A phenylalanine on a helix of the target lies against the framework of the starting nanobody, in a site that also takes in a short strand and several charged side chains. The target is a 4Fe-4S Mo/W bis-MGD-type domain-containing protein from Synergistota, possibly a single domain of it. All structures and binding outcomes here are predicted by computation, not measured.

Target sequence: MIEKEFTCVVCPNGCSIKVGYEEGTPPKLISAEGARCPRGKSWAKQEIENPMRTFSSSVIVSGGDFLEASVRLTKPIPLAKIFEVMAEIKKIRLAAPLAIGDVVLANPAGTETEVIVTRNVPVKRQAL

Starting nanobody: QVQLVESGGGLVQAGDSLRLSCAASGRTFSIIFMAWFRQAPGKEREFVAAIFWDDGRTYYADSVRGRFTISKDNAKNTVNLRMNSLKSEDTAIYYCAALVEVEGGGGGGPDSYLYWGQGTQVTVSS

Co-folded model of the target and the binder:
């Protein structure tokens, strides 16, 4: 049994939760001490057994006022898939114009999330 | 806002060891994890290893497990990759990546953002 300590992020209390778990695929939660409510225990179980993550990033844009566009995931994805999704996003090359909300990658690595643009990128203005 | 700078790449012989480093710098941020990816010519960028800042959990691609070791230096916001028993198939550009929380996410909560380094070349001659 492996022991680990978390700071719970479910509420402002920031409970310190000491967990015991067994390694595996997936790991299995055995105990959770210090959780003051059922939500803290459920959060610790998910963090051990199936951690979920989301993020923003950028993609390369051609023909736009900016060289990159910001993007984000619409839903959190399993940590087990995050590195594949990071690599898929890094391959994306887009052409202006781009609008906020444009879906540029659907269902990356089978995660049922979307990667959407979070910045307008208009077509490049004529220099000088 | 956060910059990642890799170092330690070079030309080595098969069977040699090499150590890569990546330092994160910038205005107020907290590291969630740092990772190494690599991209060989004509190949897709692939995951190599990652380490979480909170508890030191590590993850390795199967192709490097047992040969590579990822570690961190919290005080310097630096991740290291010790690469032992290098093979010609390890030849690639190695990229550092970091998922960080930055303050000021429009609602008073931190936002997570993914940053990449520029890469460092590792060449393993047979």

Numbering is sequential along each chain and follows no antibody scheme. The phenylalanine is target Phe83, met by the binder's Phe37 and Phe47. Every change is made in the binder, and each variant is built on and compared with the best design so far, the incumbent.

## Variant 1: CDR2 and CDR3

In Tyr59Asn/Ser112Tyr/Leu114His, the original Tyr59 rests on target Leu79. Ser112 and Leu114 both form backbone hydrogen bonds with target Ser56, and Leu114 also covers target Phe55 and Met86. The combination yields a far looser predicted binder. No reliable pose emerges; making two hydrophobic contacts polar is a plausible cause, though the changes cannot be separated.

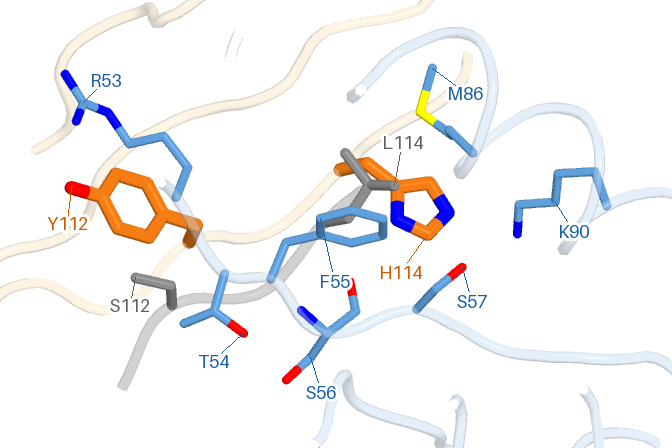
Leu114His and Ser112Tyr near target Phe55, Ser56 and Met86, with old side chains gray, new ones orange and target residues blue. Throughout, dashed lines are the polar contacts of just the one model drawn; the description keeps to bonds found in a majority of the models.

## Variant 2: moving an acid

Asp55Gly/Gly109Ser/Leu114Asp replaces a salt bridge to target Lys4, a CDR3 glycine with no stable contact, and the leucine on target Phe55 and Met86. Versus the incumbent, it is predicted to bind much worse. The complex is unresolved. Asp114 is the natural suspect, since burying a carboxylate against nonpolar side chains is costly.

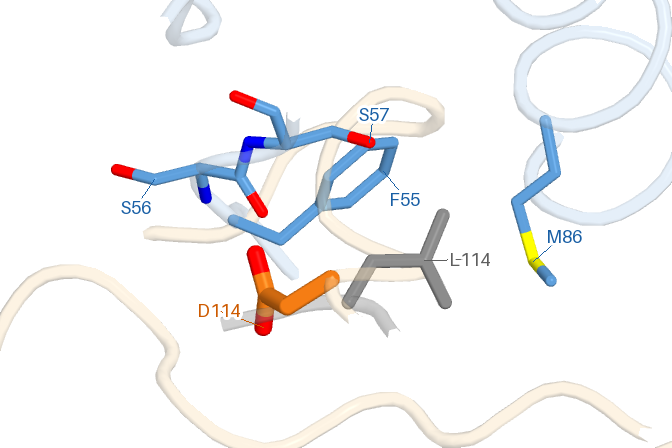
Leu114Asp, laid onto the earlier pose, with target Phe55, Ser56 and Met86.

## Variant 3: positions 57, 99 and 112

Arg57Val/Leu99Trp/Ser112Asn alters an arginine paired with target Glu47 and close to target Arg53, a leucine against target Phe55, and the serine bonded to target Ser56. Computed affinity turns out far lower. With no dependable pose, the lost charge and the bulky tryptophan both remain possible explanations.

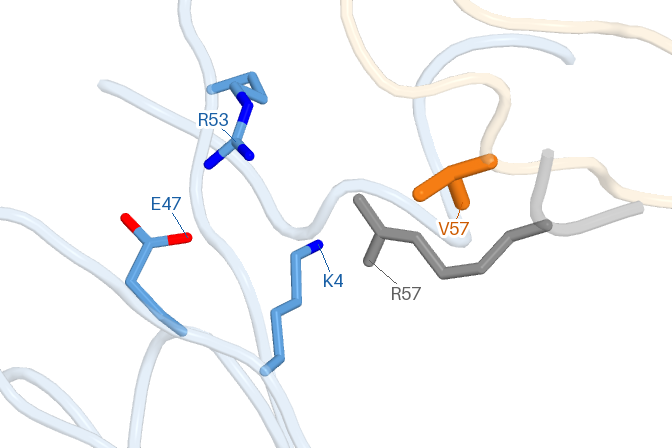
Arg57Val with target Lys4, Glu47 and Arg53.

## Variant 4: all three CDRs

Ile32Trp/Arg57Asn/Leu114His changes a residue that grazes target Arg53, the partner of target Glu47, and the leucine over target Phe55 and Met86. The predicted effect is much weaker binding. Again the model cannot place the binder with confidence. A polar residue at 114 recurs, but blame cannot be assigned to it alone.

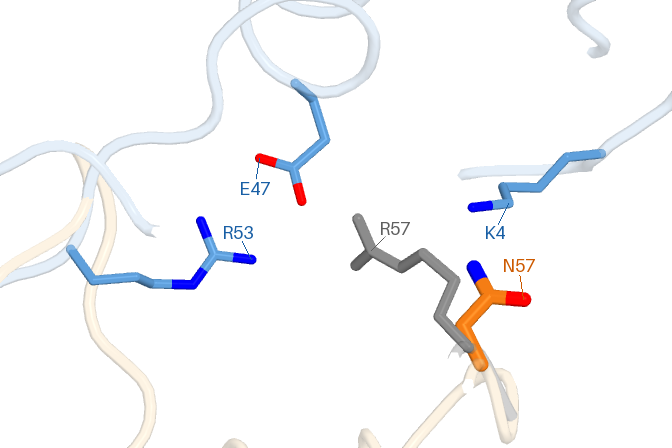
Arg57Asn, laid onto the earlier pose, with target Lys4, Glu47 and Arg53.

## Variant 5: larger side chains

Phe33Trp/Ala35Asn/Ala50Phe enlarges the CDR1 residue lying on target Ile82 and two alanines without lasting contacts. After these changes, the binder is expected to bind far more loosely. No credible pose is found, perhaps because the added bulk crowds the surface facing the target helix.

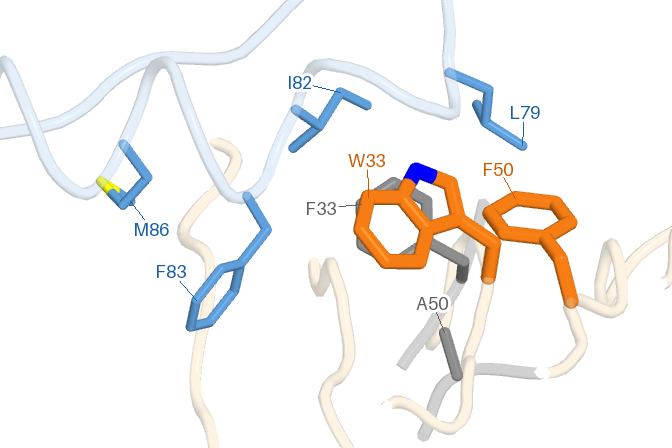
Phe33Trp and Ala50Phe with target Leu79, Ile82, Phe83 and Met86.

## Variant 6: positions 54 and 104

Asp54Asn/Gly104Asp changes a CDR2 and a CDR3 residue, neither in steady contact with the target. The model indicates essentially unaltered binding. The pose shifts, but neither new side chain finds a partner, which probably explains the indifference. The starting design remains the incumbent.

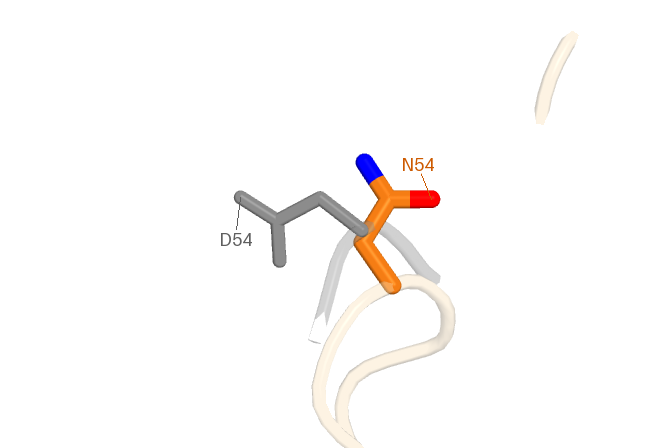
Asp54Asn, with no target residue close enough to be drawn.

## Variant 7: along the target strand

Asp55Ser/Ser112Asn/Tyr113Arg replaces the partner of target Lys4, the serine bonded to target Ser56, and a tyrosine lying across target Ser56 and Ser57. It yields a predicted binder about equivalent to the incumbent and is not retained.

In a shifted pose, Asn112 keeps the backbone pairing, hydrogen-bonds to the backbone of target Thr54 and meets target Phe55. Ser55 and Arg113 make only slight contact, and Arg57 parts from target Glu47. Gains and losses may cancel, and neither salt bridge appears essential.

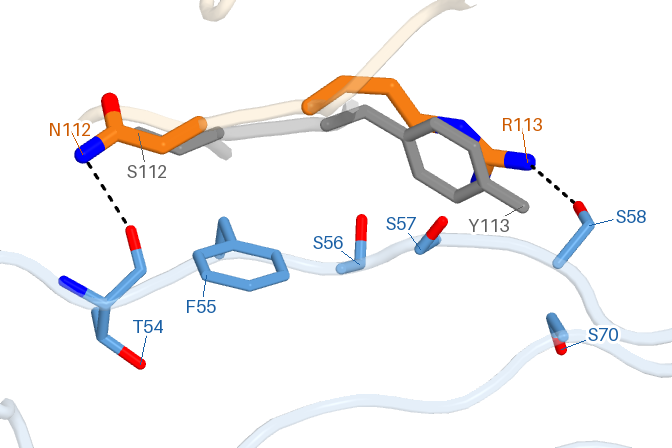
Ser112Asn and Tyr113Arg with target Thr54, Phe55, Ser56 and Ser57.

## Variant 8: position 33

Phe33Met exchanges the ring on target Ile82 for a flexible chain. Against the incumbent, it is predicted to bind much worse. Met33 turns to target Leu79 and Phe83, and the binder's Ala35, Ala97 and Leu114 also reach Phe83. These extra contacts do not explain the loss; the phenyl ring may simply fit the helix better.

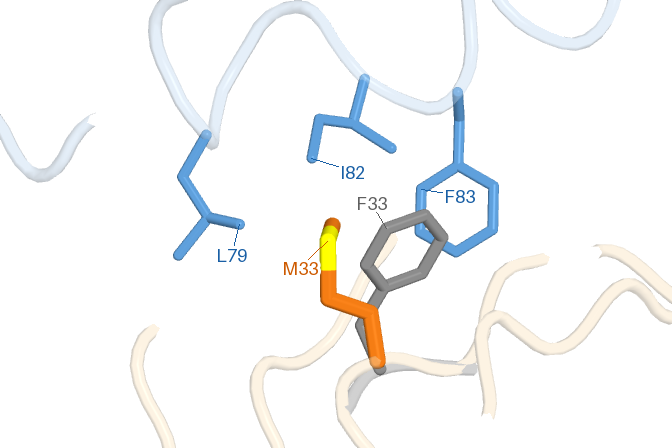
Phe33Met, with the old binder laid onto the new pose, near target Leu79, Ile82 and Phe83.

## Variant 9: position 114

Leu114Gln puts an amide of similar size in place of the leucine on target Phe55 and Met86. Predicted affinity turns out far lower, and no reliable pose remains. This isolated change suggests that the position needs a hydrophobic side chain, consistent with the earlier histidine and aspartate variants.

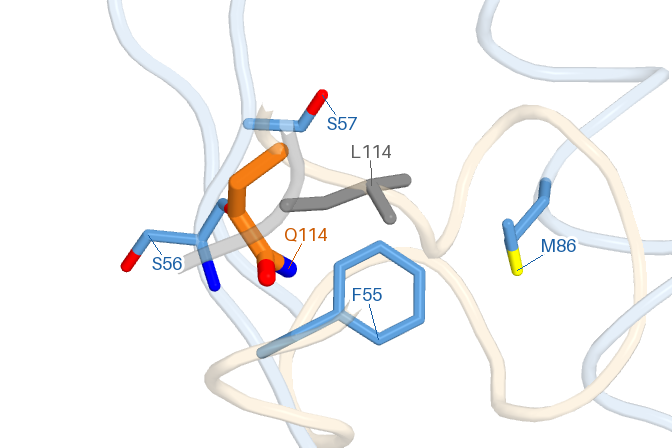
Leu114Gln, laid onto the earlier pose, with target Phe55, Ser56 and Met86.

## Variant 10: position 52

Phe52Arg introduces a charge where CDR2 presses on target Leu79. The expected effect is that binding gets much weaker. The pose becomes uncertain. Arginine presumably suits the leucine poorly, and the nearby target Lys4 and Arg53 may repel it.

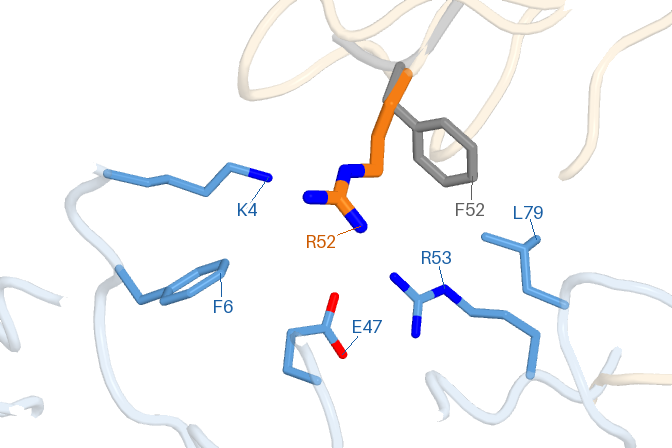
Phe52Arg, laid onto the earlier pose, with target Lys4, Arg53 and Leu79.

## Variant 11: position 113

Tyr113Trp enlarges the ring over target Ser56 and Ser57. After this change, the binder is predicted to bind more tightly, and the variant becomes the incumbent. Trp113 covers the same serines, while the pose shifts and Arg57 loses its salt bridge to target Glu47. The broader ring may lie better on the strand, though the contacts alone do not account for the gain.

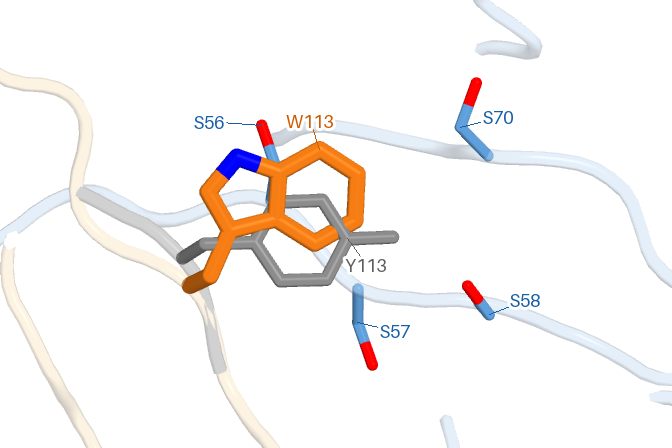
Tyr113Trp with target Ser56, Ser57, Ser58 and Ser70.

## Variant 12: within CDR2

Phe52Met/Asp55Gly replaces the ring on target Leu79 and the aspartate paired with target Lys4. Modelled binding is about the same, so the incumbent stands. Met52 still meets Leu79, now joined by the binder's Phe33, while Gly55 only brushes Lys4. Position 52 seems to need nonpolar character more than a ring.

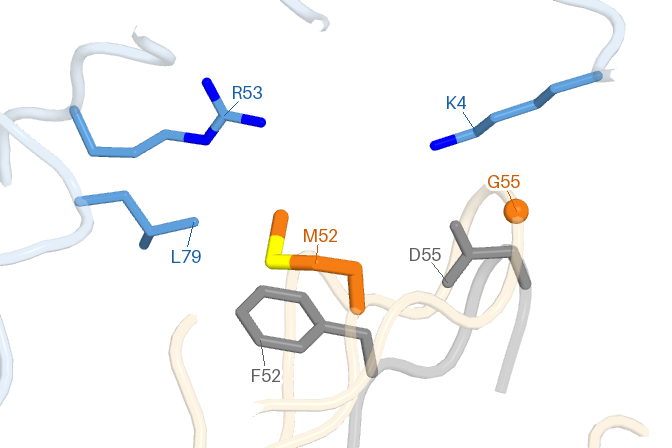
Phe52Met and Asp55Gly with target Lys4, Arg53 and Leu79.

## Variant 13: conservative exchanges

Phe52Met/Asp54Asn/Leu114Ile alters the contact with target Leu79, an aspartate grazing target Lys4, and the leucine now on target Phe55, Ser57 and Met86. It yields a tighter predicted binder, and all three changes are carried forward.

Met52 holds Leu79, and Asn54 has no steady partner. Ile114 retains Phe55, Met86 and the backbone bond to target Ser56. Elsewhere, Asp55 gains a backbone hydrogen bond to Lys4, and Arg57 bonds to the backbone of target Glu47. Branched isoleucine favors an extended backbone and might steady the pairing, but its contribution is not isolated.

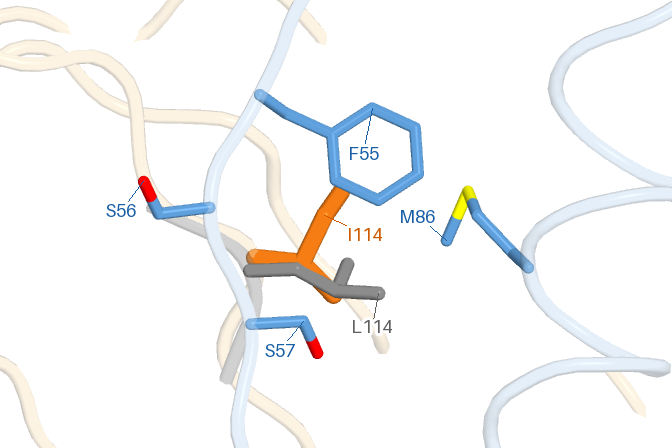
Leu114Ile with target Phe55, Ser56, Ser57 and Met86.

## Variant 14: positions 55, 59 and 99

Asp55Ser/Tyr59Phe/Leu99Phe changes residues touching target Lys4, Leu79 and Phe55, respectively. Versus the incumbent, it is expected to bind much worse. Ser55 keeps the backbone bond, Phe59 adds target Phe83, and Phe99 spreads over target Arg53, Thr54, Phe55 and Ile82, while Arg57 loses its bond to target Glu47. The wider contact may reflect crowding at 99, although the missing tyrosine hydroxyl could also matter.

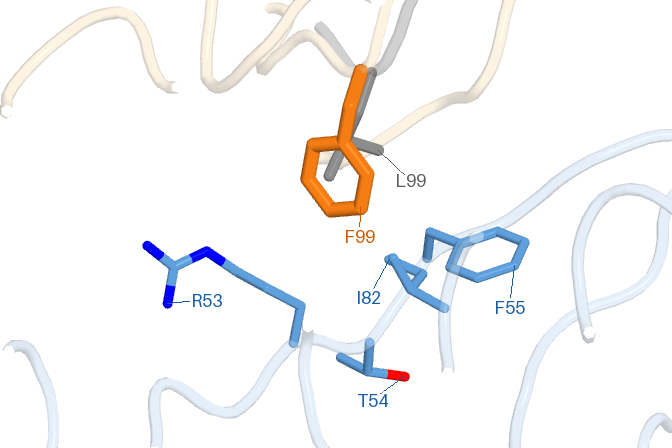
Leu99Phe with target Arg53, Thr54, Phe55 and Ile82.

## Variant 15: within CDR3

Leu99Ile/Ser112Phe/Trp113Leu replaces the leucine on target Phe55, the serine paired with target Ser56, and the tryptophan over target Ser56, Ser57 and Ser70. Computed affinity turns out far lower, with no trustworthy pose. A ring at 112, also present in variant 1, may obstruct the backbone pairing, but either other change could contribute.

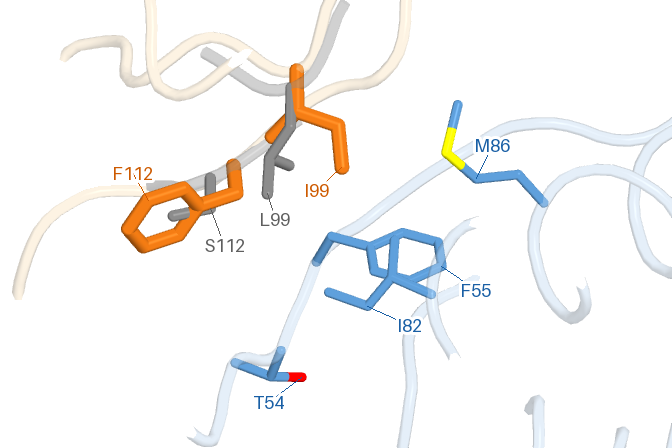
Ser112Phe and Leu99Ile with target Thr54, Phe55, Ile82 and Met86.

## Variant 16: position 104

Gly104Asp adds a charge at a CDR3 position with no persistent contact. Predicted binding gets neither stronger nor weaker, and the change is dropped. Asp104 also stays clear of the target, as in variant 6, and presumably faces solvent.

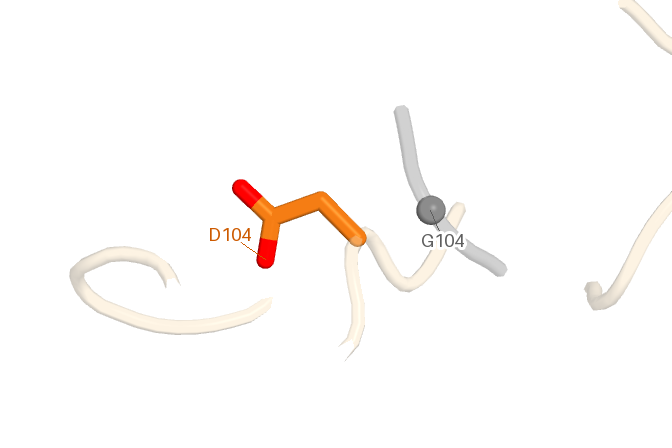
Gly104Asp, with no target residue near enough to be drawn.

## Variant 17: positions 55 and 113

Asp55Gly/Trp113Arg removes the aspartate lying against target Lys4 and the ring over the target's three serines. With both changes, the binder is expected to bind more tightly, and this becomes the incumbent.

Gly55 lightly touches target Lys4, Glu5 and Phe6, and Arg113 only skims target Ser56 and Ser57. However, Asn54 now rests on target Thr7 and hydrogen-bonds to its backbone, while Arg57 trades target Glu47 for a salt bridge with target Glu23. Glycine may let CDR2 settle closer. Both new residues appeared in neutral variants before, so the benefit probably depends on context, and neither earns sole credit.

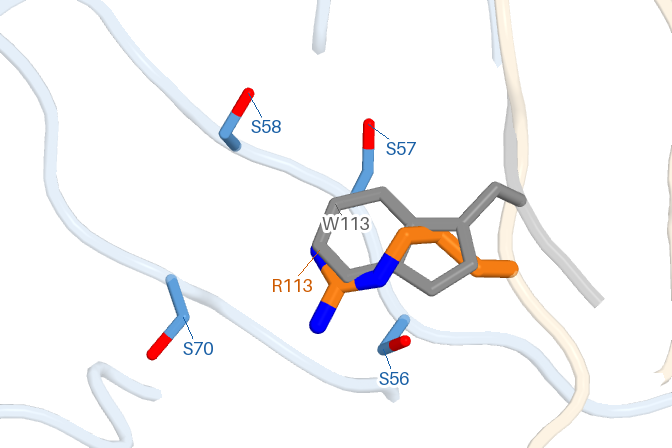
Trp113Arg with target Ser56, Ser57, Ser58 and Ser70.

## Variant 18: positions 55, 99 and 112

Gly55Gln/Leu99His/Ser112Asn changes the glycine beside target Lys4, Glu5 and Phe6, the leucine now on target Arg53, and the serine bonded to target Ser56. The model indicates greatly impaired binding.

Gln55 only grazes Lys4, His99 meets target Phe55, and Asn112 keeps a hydrogen bond to Ser56 but loses the backbone-to-backbone pairing. Asn54 leaves target Thr7, and Arg57 leaves target Tyr21. Both loops appear less well seated, though no single change is established as the cause.

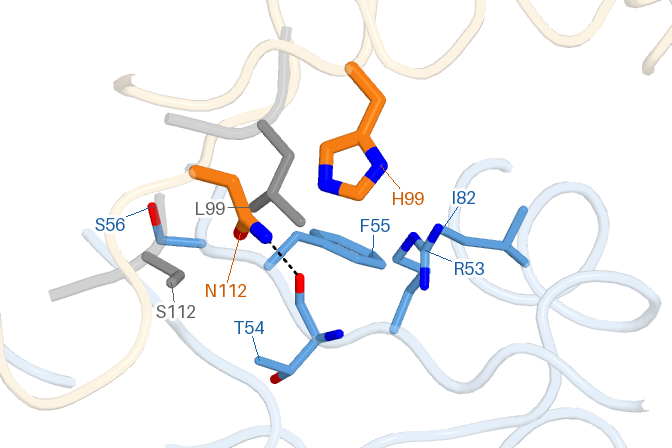
Ser112Asn and Leu99His with target Arg53, Thr54, Phe55, Ser56 and Ile82.

## What the target favors

The best design is variant 17, which differs from the start by Phe52Met/Asp54Asn/Asp55Gly/Tyr113Arg/Leu114Ile. It is predicted to bind far better than the starting nanobody, with a confidently modelled interface.

Final sequence: QVQLVESGGGLVQAGDSLRLSCAASGRTFSIIFMAWFRQAPGKEREFVAAIMWNGGRTYYADSVRGRFTISKDNAKNTVNLRMNSLKSEDTAIYYCAALVEVEGGGGGGPDSRIYWGQGTQVTVSS

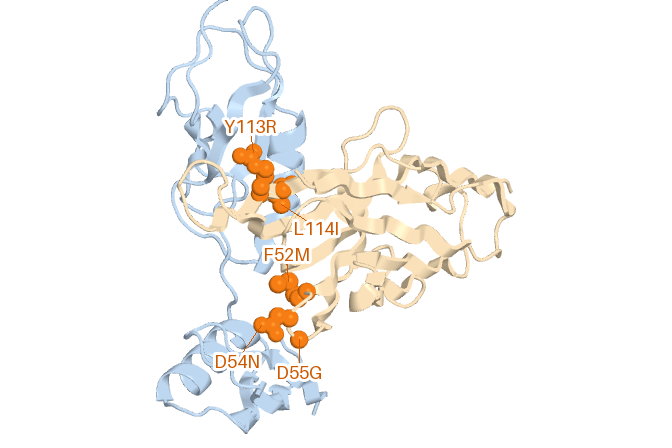
The final complex, with the target pale blue, the binder pale orange and side chains that differ from the start as orange spheres.

The predictions favor a hydrophobic surface against target Leu79, Ile82, Phe83 and Met86. The binder's Phe33 spans all four, supported by Phe37, Phe47, Ala50, Tyr59 and Trp116, with methionine or phenylalanine at 52. They also favor CDR3 backbone pairing with target Ser56, using serine at 112 and isoleucine or leucine at 114 to cover target Phe55 and Met86. Position 113 accepts tyrosine, tryptophan or arginine, depending on context.

At the rim, the preferred design combines Gly55 with Asn54 on target Thr7, Arg57 paired with target Glu23, and framework Glu44 paired with target Lys91. The original salt bridges to target Lys4 and Glu47 appear dispensable.

The clearest changes to avoid are a polar residue at 114, arginine at 52 and methionine at 33. The predictions also caution against replacing Leu99 or Arg57, placing a ring at 112, or enlarging Ala35 and Ala50, although these were tested only in combinations.